# Side-chain swaps in an antibody against an AP2 domain-containing protein

The target was an AP2 domain-containing protein from *Hylemonella gracilis*.

Target sequence: MNIHLENAFPVGKYLVSPLTRQTESGRYTAHVSIRSGRGQATHDRVLGFFPEFGTRESALQYAAVEGQRWLSQRHCNA

Starting Fv, with heavy (HC) and light (LC) chains each numbered sequentially: VH: EVQLQQSGPELVKPGASVKMSCKASGYTFTNDHIHWVKQKPGQGLEWIGYILLDDGYTKYNEKFKGKATLTSDKSSSTAYMELSSLTSEDSAVYYCARIQPVAYWGQGTLVTVSA VL: DIVMTQSPATLSVTPGDRVSLSCRASQSISDYLHWYRQKSHESPRLLIKYADSLASGIPSRFSGSGSGSDFTLSINSVEPEDVGVYYCQNLYGRTGTFGSGTKLEIK

In silico complex, binder last:
Amino acid sequence: MNIHLENAFPVGKYLVSPLTRQTESGRYTAHVSIRSGRGQATHDRVLGFFPEFGTRESALQYAAVEGQRWLSQRHCNA
Amino acid sequence: EVQLQQSGPELVKPGASVKMSCKASGYTFTNDHIHWVKQKPGQGLEWIGYILLDDGYTKYNEKFKGKATLTSDKSSSTAYMELSSLTSEDSAVYYCARIQPVAYWGQGTLVTVSA
Amino acid sequence: DIVMTQSPATLSVTPGDRVSLSCRASQSISDYLHWYRQKSHESPRLLIKYADSLASGIPSRFSGSGSGSDFTLSINSVEPEDVGVYYCQNLYGRTGTFGSGTKLEIK
Repeated sequence: MNIHLENAFPVGKYLVSPLTRQTESGRYTAHVSIRSGRGQATHDRVLGFFPEFGTRESALQYAAVEGQRWLSQRHCNA
Repeated sequence: EVQLQQSGPELVKPGASVKMSCKASGYTFTNDHIHWVKQKPGQGLEWIGYILLDDGYTKYNEKFKGKATLTSDKSSSTAYMELSSLTSEDSAVYYCARIQPVAYWGQGTLVTVSA
Repeated sequence: DIVMTQSPATLSVTPGDRVSLSCRASQSISDYLHWYRQKSHESPRLLIKYADSLASGIPSRFSGSGSGSDFTLSINSVEPEDVGVYYCQNLYGRTGTFGSGTKLEIK
């Protein structure tokens, strides 16, 4: 119930959606959904980051930055 | 680019403590997690734990609680690991690393415990 | 903790061979798995991120597959510089445990 999809943003043809969830310890997990394609031909991938964060904002910021970096490195493949 | 520069090798006596450092550079992201990994000569990799540089939050592999203590200095982007009550079983190379989403490893710090 | 089991422990090959290295997790970890190669006296080097994505600067002869609990690293034509120990690392949950490694040797 603590998924914040309003943080989604485009990167080229991808839609990047940072996600967070509060743990029982009160820390926050970071995940990022990366969607490509349109209509019925969409593809989703969710990256999870096992470090935990002290605030929701920090987790979302981390997920956003790392998701963008992952896309950059994947498509550069250098 | 992310770079992790570790402190130099240490030769120490049993029962003593040693503190090593890992300086992160190459980006300005304040929510960096620095992981620590042990590798004894000729053996595999053991995850010790991590520290979040922003607020000093730590998470440890249970095996290393009481042996390793992780601290940080946010202003210098430096993480530290202290090993206490050293024995020959602590002789190893210790790496710091940023693991996700793309792993970057320091060069390792060799610790040799010798009487 | 999630246990990562790698096999075989040692693999002796001839240059040009196609090889496959196995990594099995004790529970499902989705695709949250990195593969590394470590050469003698060096830090580990990332080869494959998230089970199947080639890391920057890694030759295309390397590939990864699998999800859930059963993962494979493949080298479609082994070269002499591929000698080293290969590790998988779990990235799921709250710990980052490694497999025991597979040593790749040239005959």

All structures and changes in binding described here were predicted by computation, not measured.

## Trial 1

HC D55N + LC L91E was predicted to impair binding severely. HC Asp55 had formed a salt bridge with target Arg27, and LC Leu91 had lain against target Phe50. The variant could not be placed reliably, but losing an ion pair and putting charge beside an aromatic ring were both plausible costs.

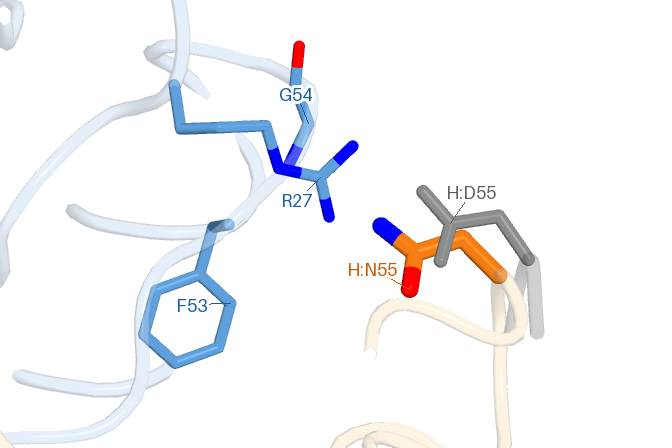
HC D55N overlaid on the earlier pose near target Arg27 and Phe53, with the old side chain gray, the new one orange and target residues blue. In every panel, a dashed line is a polar contact in that particular model; the text follows the consensus of the predictions, so the two can differ.

## Trial 2

With HC P101D + LC S56T, the modelled interaction became much weaker, and no dependable pose emerged. HC Pro101 had nestled against target Phe49, Glu66 and Trp70, whereas LC Ser56 had no lasting contact. Aspartate probably suited neither the aromatic rings nor the neighbouring acid.

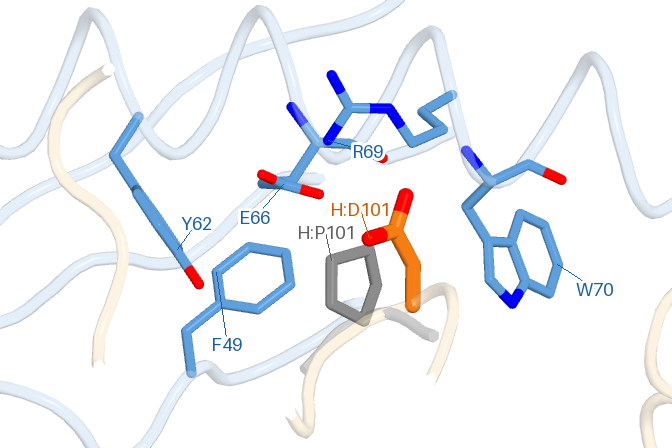
HC P101D overlaid on the earlier pose among target Phe49, Glu66 and Trp70.

## Trial 3

HC D55K + LC S53D scored below the starting design. Lysine replaced the acid that had paired with target Arg27, inviting repulsion. LC Ser53 had hydrogen-bonded to target Arg45 and Arg74, so aspartate looked complementary there, but the uncertain pose left any benefit unknown.

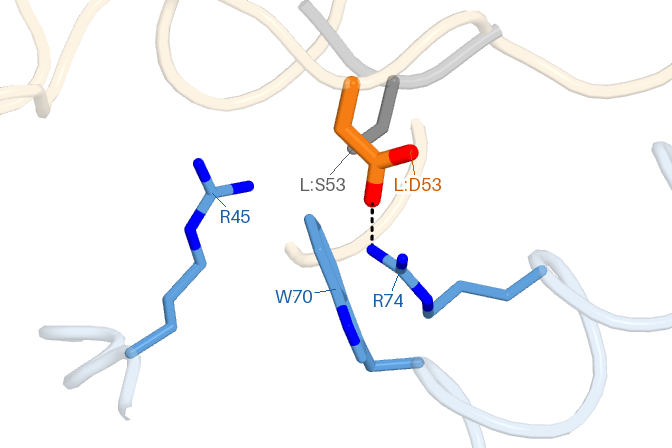
LC S53D beside target Arg45, Trp70 and Arg74.

## Trial 4

HC Y50N + Y57H was expected to reduce affinity sharply. HC Tyr50 had covered target Phe50 and Pro51 and hydrogen-bonded to the Glu52 backbone, while HC Tyr57 had rested on target Arg27. No reliable complex was obtained, perhaps because the smaller, polar replacements supplied too little packing surface.

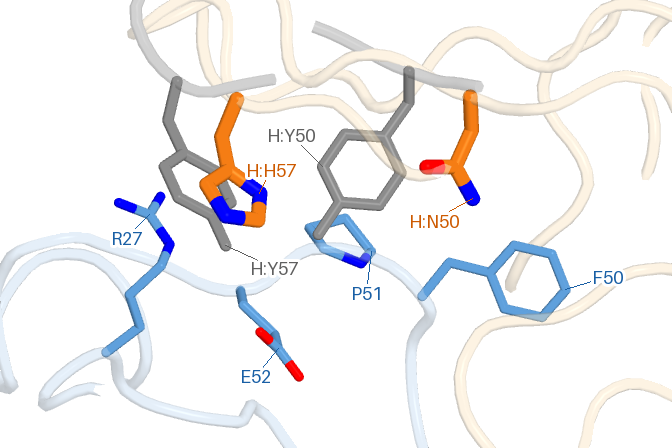
HC Y50N + Y57H near target Arg27, Phe50, Pro51 and Glu52.

## Trial 5

HC F29G + LC S56N left predicted binding about unchanged and was not kept. Glycine gave up the contacts of HC Phe29 with target Tyr62 and Val65, and LC Asn56 only grazed target Gln73. HC His33 shifted from target Glu52 and Phe53 to Tyr62, possibly compensating for the missing ring.

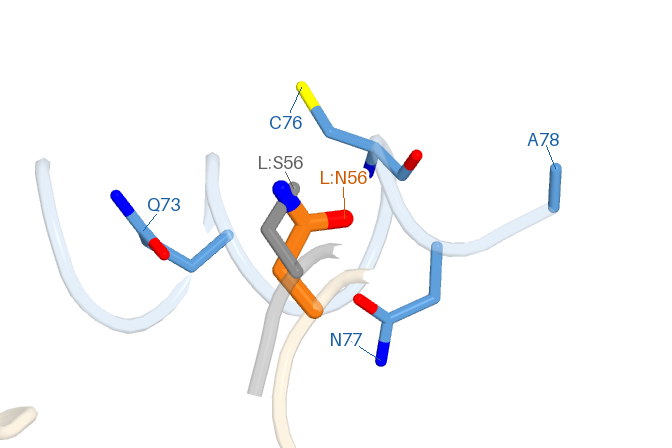
LC S56N near target Gln73 and Asn77.

## Trial 6

HC H33E + LC G93P scored far below the starting design, without a trustworthy pose. HC His33 had touched target Pro51 and Phe53 and hydrogen-bonded to the Glu52 backbone; LC Gly93 had just brushed target Phe50. An acid may have been unwelcome on this largely nonpolar loop, or proline may have distorted CDR-L3.

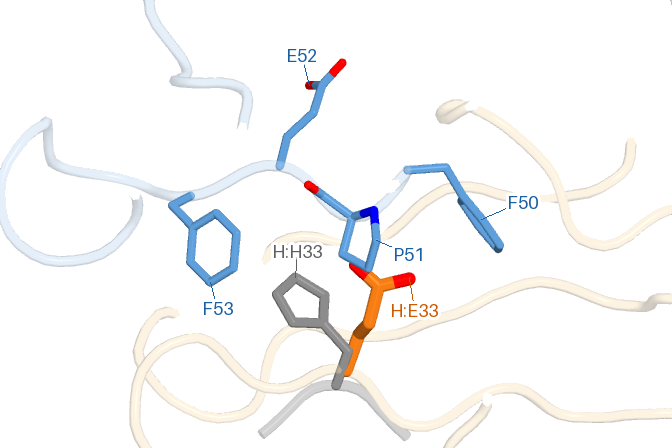
HC H33E overlaid on the earlier pose beside target Pro51, Glu52 and Phe53.

## Trial 7

The modelled interaction weakened greatly with HC F29Y + Y57K, and its geometry was unresolved. Lysine put a positive charge where the HC Tyr57 ring had met target Arg27, a likely source of repulsion. The added hydroxyl at HC position 29 might also have crowded target Tyr62 and Val65.

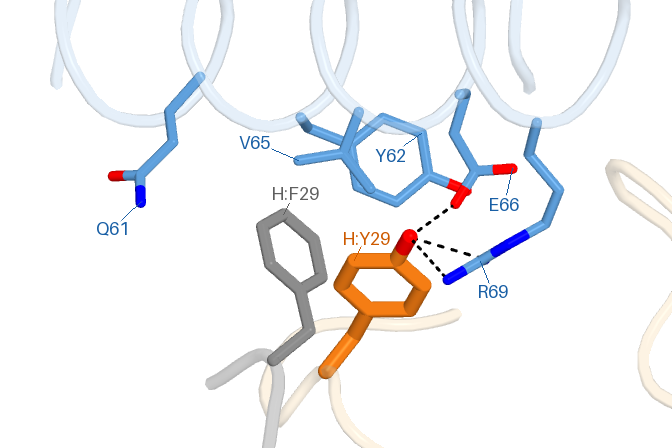
HC F29Y beside target Gln61, Tyr62 and Val65.

## Trial 8

HC H33N + Y57F scored level with the starting design, which was retained. HC Asn33 still touched target Pro51 and traded the Glu52 and Phe53 contacts for a hydrogen bond to target Tyr62. HC Phe57 remained against target Arg27, suggesting that the six-membered ring mattered more than the hydroxyl.

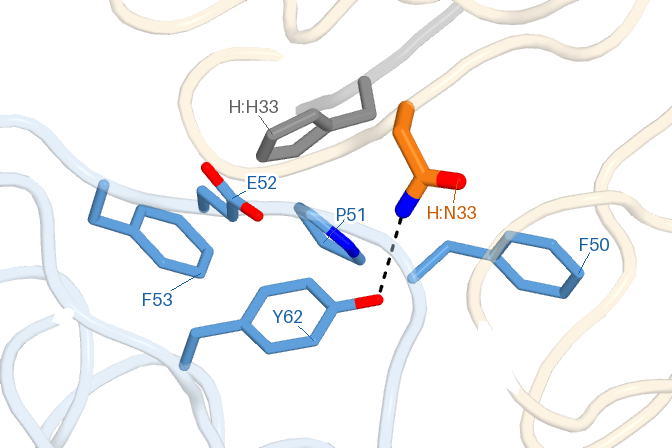
HC H33N among target Pro51, Glu52, Phe53 and Tyr62.

## Trial 9

HC L52I + Y104F was predicted to impair binding. HC Leu52 had leaned on target Phe53, and isoleucine's branching nearer the backbone may have fitted less well. Phenylalanine lacked the hydroxyl with which HC Tyr104 could hydrogen-bond to target Gln73. With the pose uncertain, neither explanation could be confirmed.

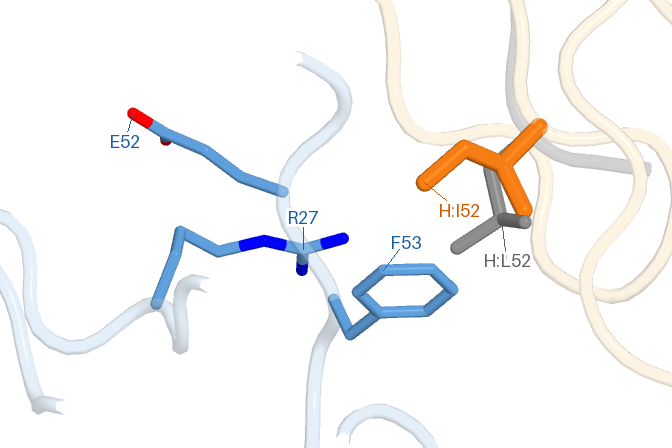
HC L52I overlaid on the earlier pose near target Arg27 and Phe53.

## Trial 10

HC Y50H + LC G96D was expected to reduce affinity greatly and gave no convincing complex. Both positions bordered target Phe50, which HC Tyr50 had contacted firmly and LC Gly96 only faintly. Shrinking one ring and introducing a carboxylate presumably made the surroundings too polar.

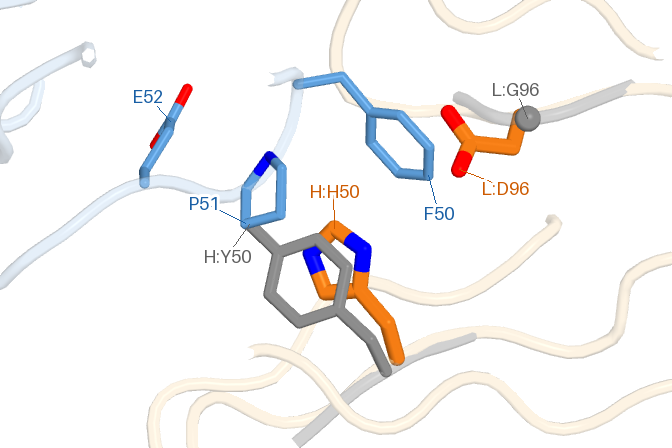
HC Y50H + LC G96D overlaid on the earlier pose around target Phe50 and Pro51.

## Trial 11

HC V102E + LC G96L was predicted to improve binding and became the best design so far. LC Leu96 packed against target Phe50, which glycine had scarcely reached, and HC Lys59 joined that contact. HC Glu102 lay against target Gln73, as valine had. Fuller burial of target Phe50 was the likelier explanation, although the swaps were not tested separately.

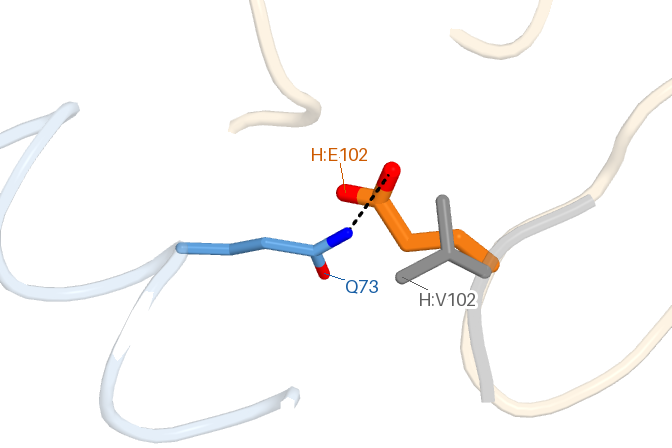
HC V102E beside target Gln73.

## Trial 12

The modelled interaction grew stronger with HC N31Y + L52M, and both swaps were carried forward. HC Asn31 had touched target Phe53 and hydrogen-bonded to the Ser58 backbone; tyrosine gave up that bond but spread across target Phe53, Ser58 and Gln61. Flexible HC Met52 preserved leucine's contact with target Phe53. Broader packing around this ring may have accounted for the gain.

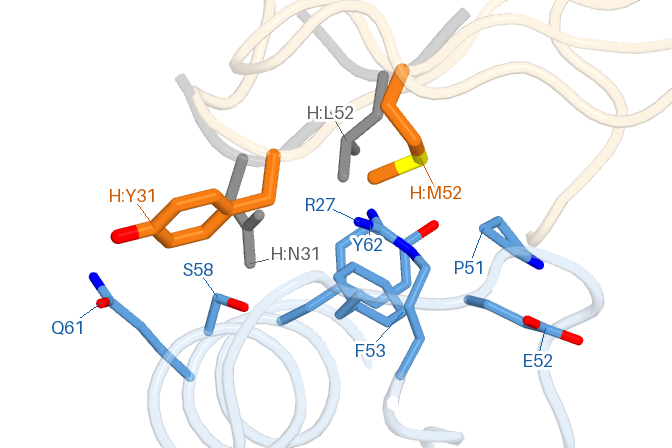
HC N31Y + L52M around target Phe53, Ser58 and Gln61.

## Trial 13

HC P101Y + LC Y32V scored far below the best design so far. HC Tyr101 reached target Trp70 and Gln73, hydrogen-bonding to the former, but abandoned proline's contacts with target Phe49 and Glu66, perhaps because it was too bulky. LC Val32 lost tyrosine's packing and backbone hydrogen bond at target Gly48. HC Gln100 also lost its bond to that glycine, leaving the strand less well held.

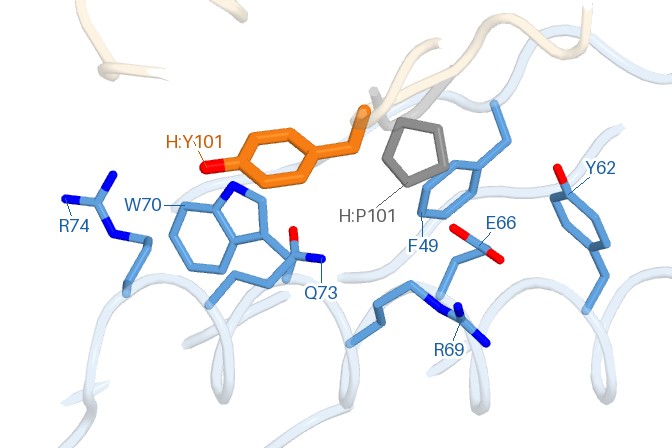
HC P101Y near target Phe49, Glu66, Trp70 and Gln73.

## Trial 14

HC Q100S + P101I was expected to enhance affinity, and the pair joined the best design so far. HC Gln100 had hydrogen-bonded to the backbone of target Gly48 and Phe50; the shorter serine bonded instead to target Tyr62 and Glu66. HC Ile101 kept proline's contacts with target Phe49 and Glu66 and extended to Arg69 and Trp70. A medium-sized aliphatic residue apparently suited this site better than aspartate or tyrosine, though serine may have shared the credit.

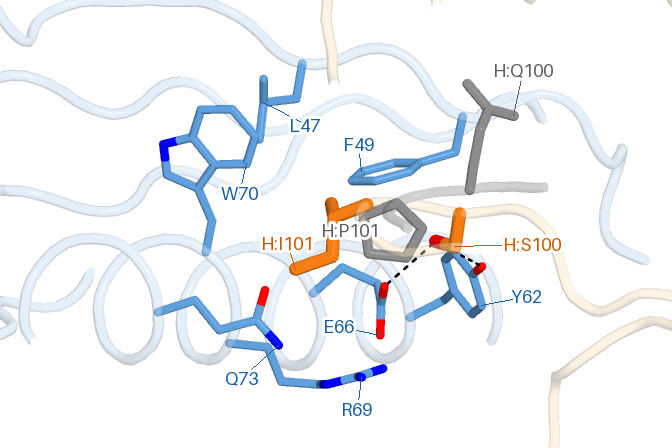
HC Q100S + P101I among target Phe49, Tyr62, Glu66, Arg69 and Trp70.

## Trial 15

LC D52Y + L54I made little difference to predicted binding and was not adopted. LC Tyr52 replaced a salt bridge to target Arg45 with packing and a hydrogen bond, apparently a fair exchange. LC Ile54 lacked the backbone hydrogen bond that leucine had made to target Asn77.

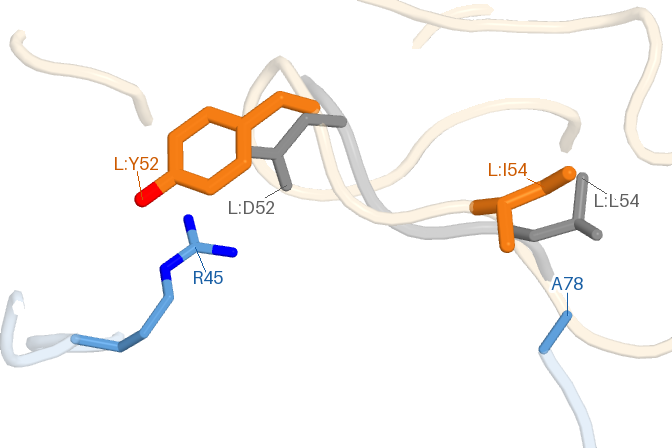
LC D52Y + L54I near target Arg45 and Ala78.

## Trial 16

HC E102D + LC L96K was predicted to impair binding severely, leaving no reliable pose. Aspartate shortened the side chain that had rested on target Gln73, and lysine put charge where LC Leu96 had met target Phe50. Together with the aspartate of trial 10, this suggested that LC position 96 tolerated neither charge.

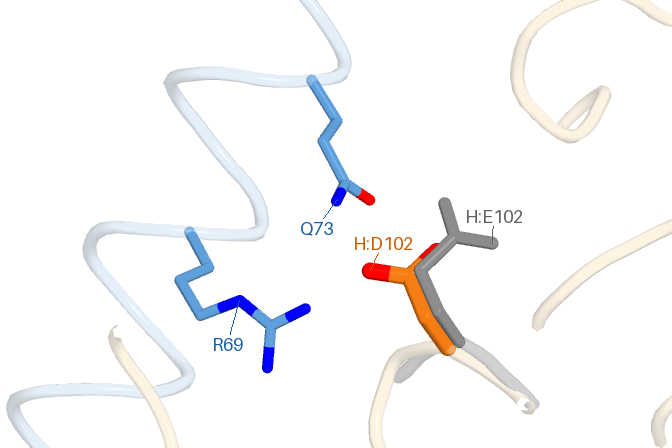
HC E102D overlaid on the earlier pose near target Arg69 and Gln73.

## The resulting design

The best design overall came from trial 14 and carried HC N31Y + L52M + Q100S + P101I + V102E with LC G96L. It scored far above the starting design, and its interface was modelled with confidence.

Final sequence: VH: EVQLQQSGPELVKPGASVKMSCKASGYTFTYDHIHWVKQKPGQGLEWIGYIMLDDGYTKYNEKFKGKATLTSDKSSSTAYMELSSLTSEDSAVYYCARISIEAYWGQGTLVTVSA VL: DIVMTQSPATLSVTPGDRVSLSCRASQSISDYLHWYRQKSHESPRLLIKYADSLASGIPSRFSGSGSGSDFTLSINSVEPEDVGVYYCQNLYGRTLTFGSGTKLEIK

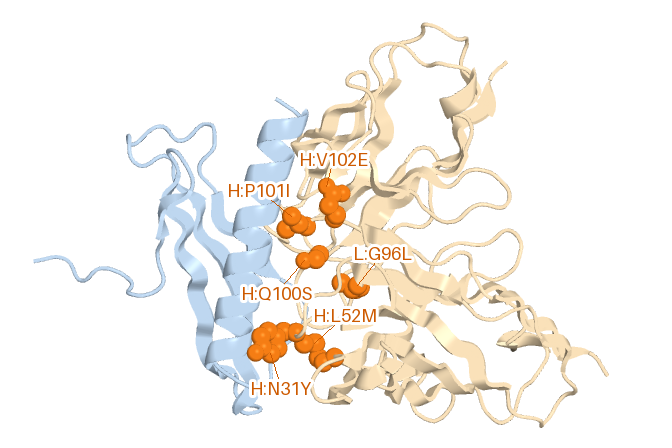
The final complex, with the target pale blue, the binder pale orange and side chains that differ from the start shown as orange spheres.

## What the predictions favored

Because every trial paired swaps, preferences at single positions remained inferences. The predictions chiefly favored nonpolar packing along the target loop from Phe50 to Phe53. HC Trp47, HC Tyr50 and LC Leu96 surrounded target Phe50, while HC Tyr31 and Met52 covered target Phe53. Against the target helix, they favored a small hydrogen-bonding residue at HC 100, facing Tyr62 and Glu66, and an aliphatic one at HC 101, facing Glu66 and Trp70.

Target Arg27 was best served by an acid at HC 55 and tyrosine or phenylalanine at HC 57. Target Arg45 paired with LC Asp31 and accepted aspartate or tyrosine at LC 52, while LC Tyr32 and Tyr50 held the target strand at Leu47 and Gly48.

The predictions argued against charge near target Phe50 and Pro51, lysine facing target Arg27, an acid or a bulky ring at HC 101, and smaller replacements for HC Tyr50 or LC Tyr32.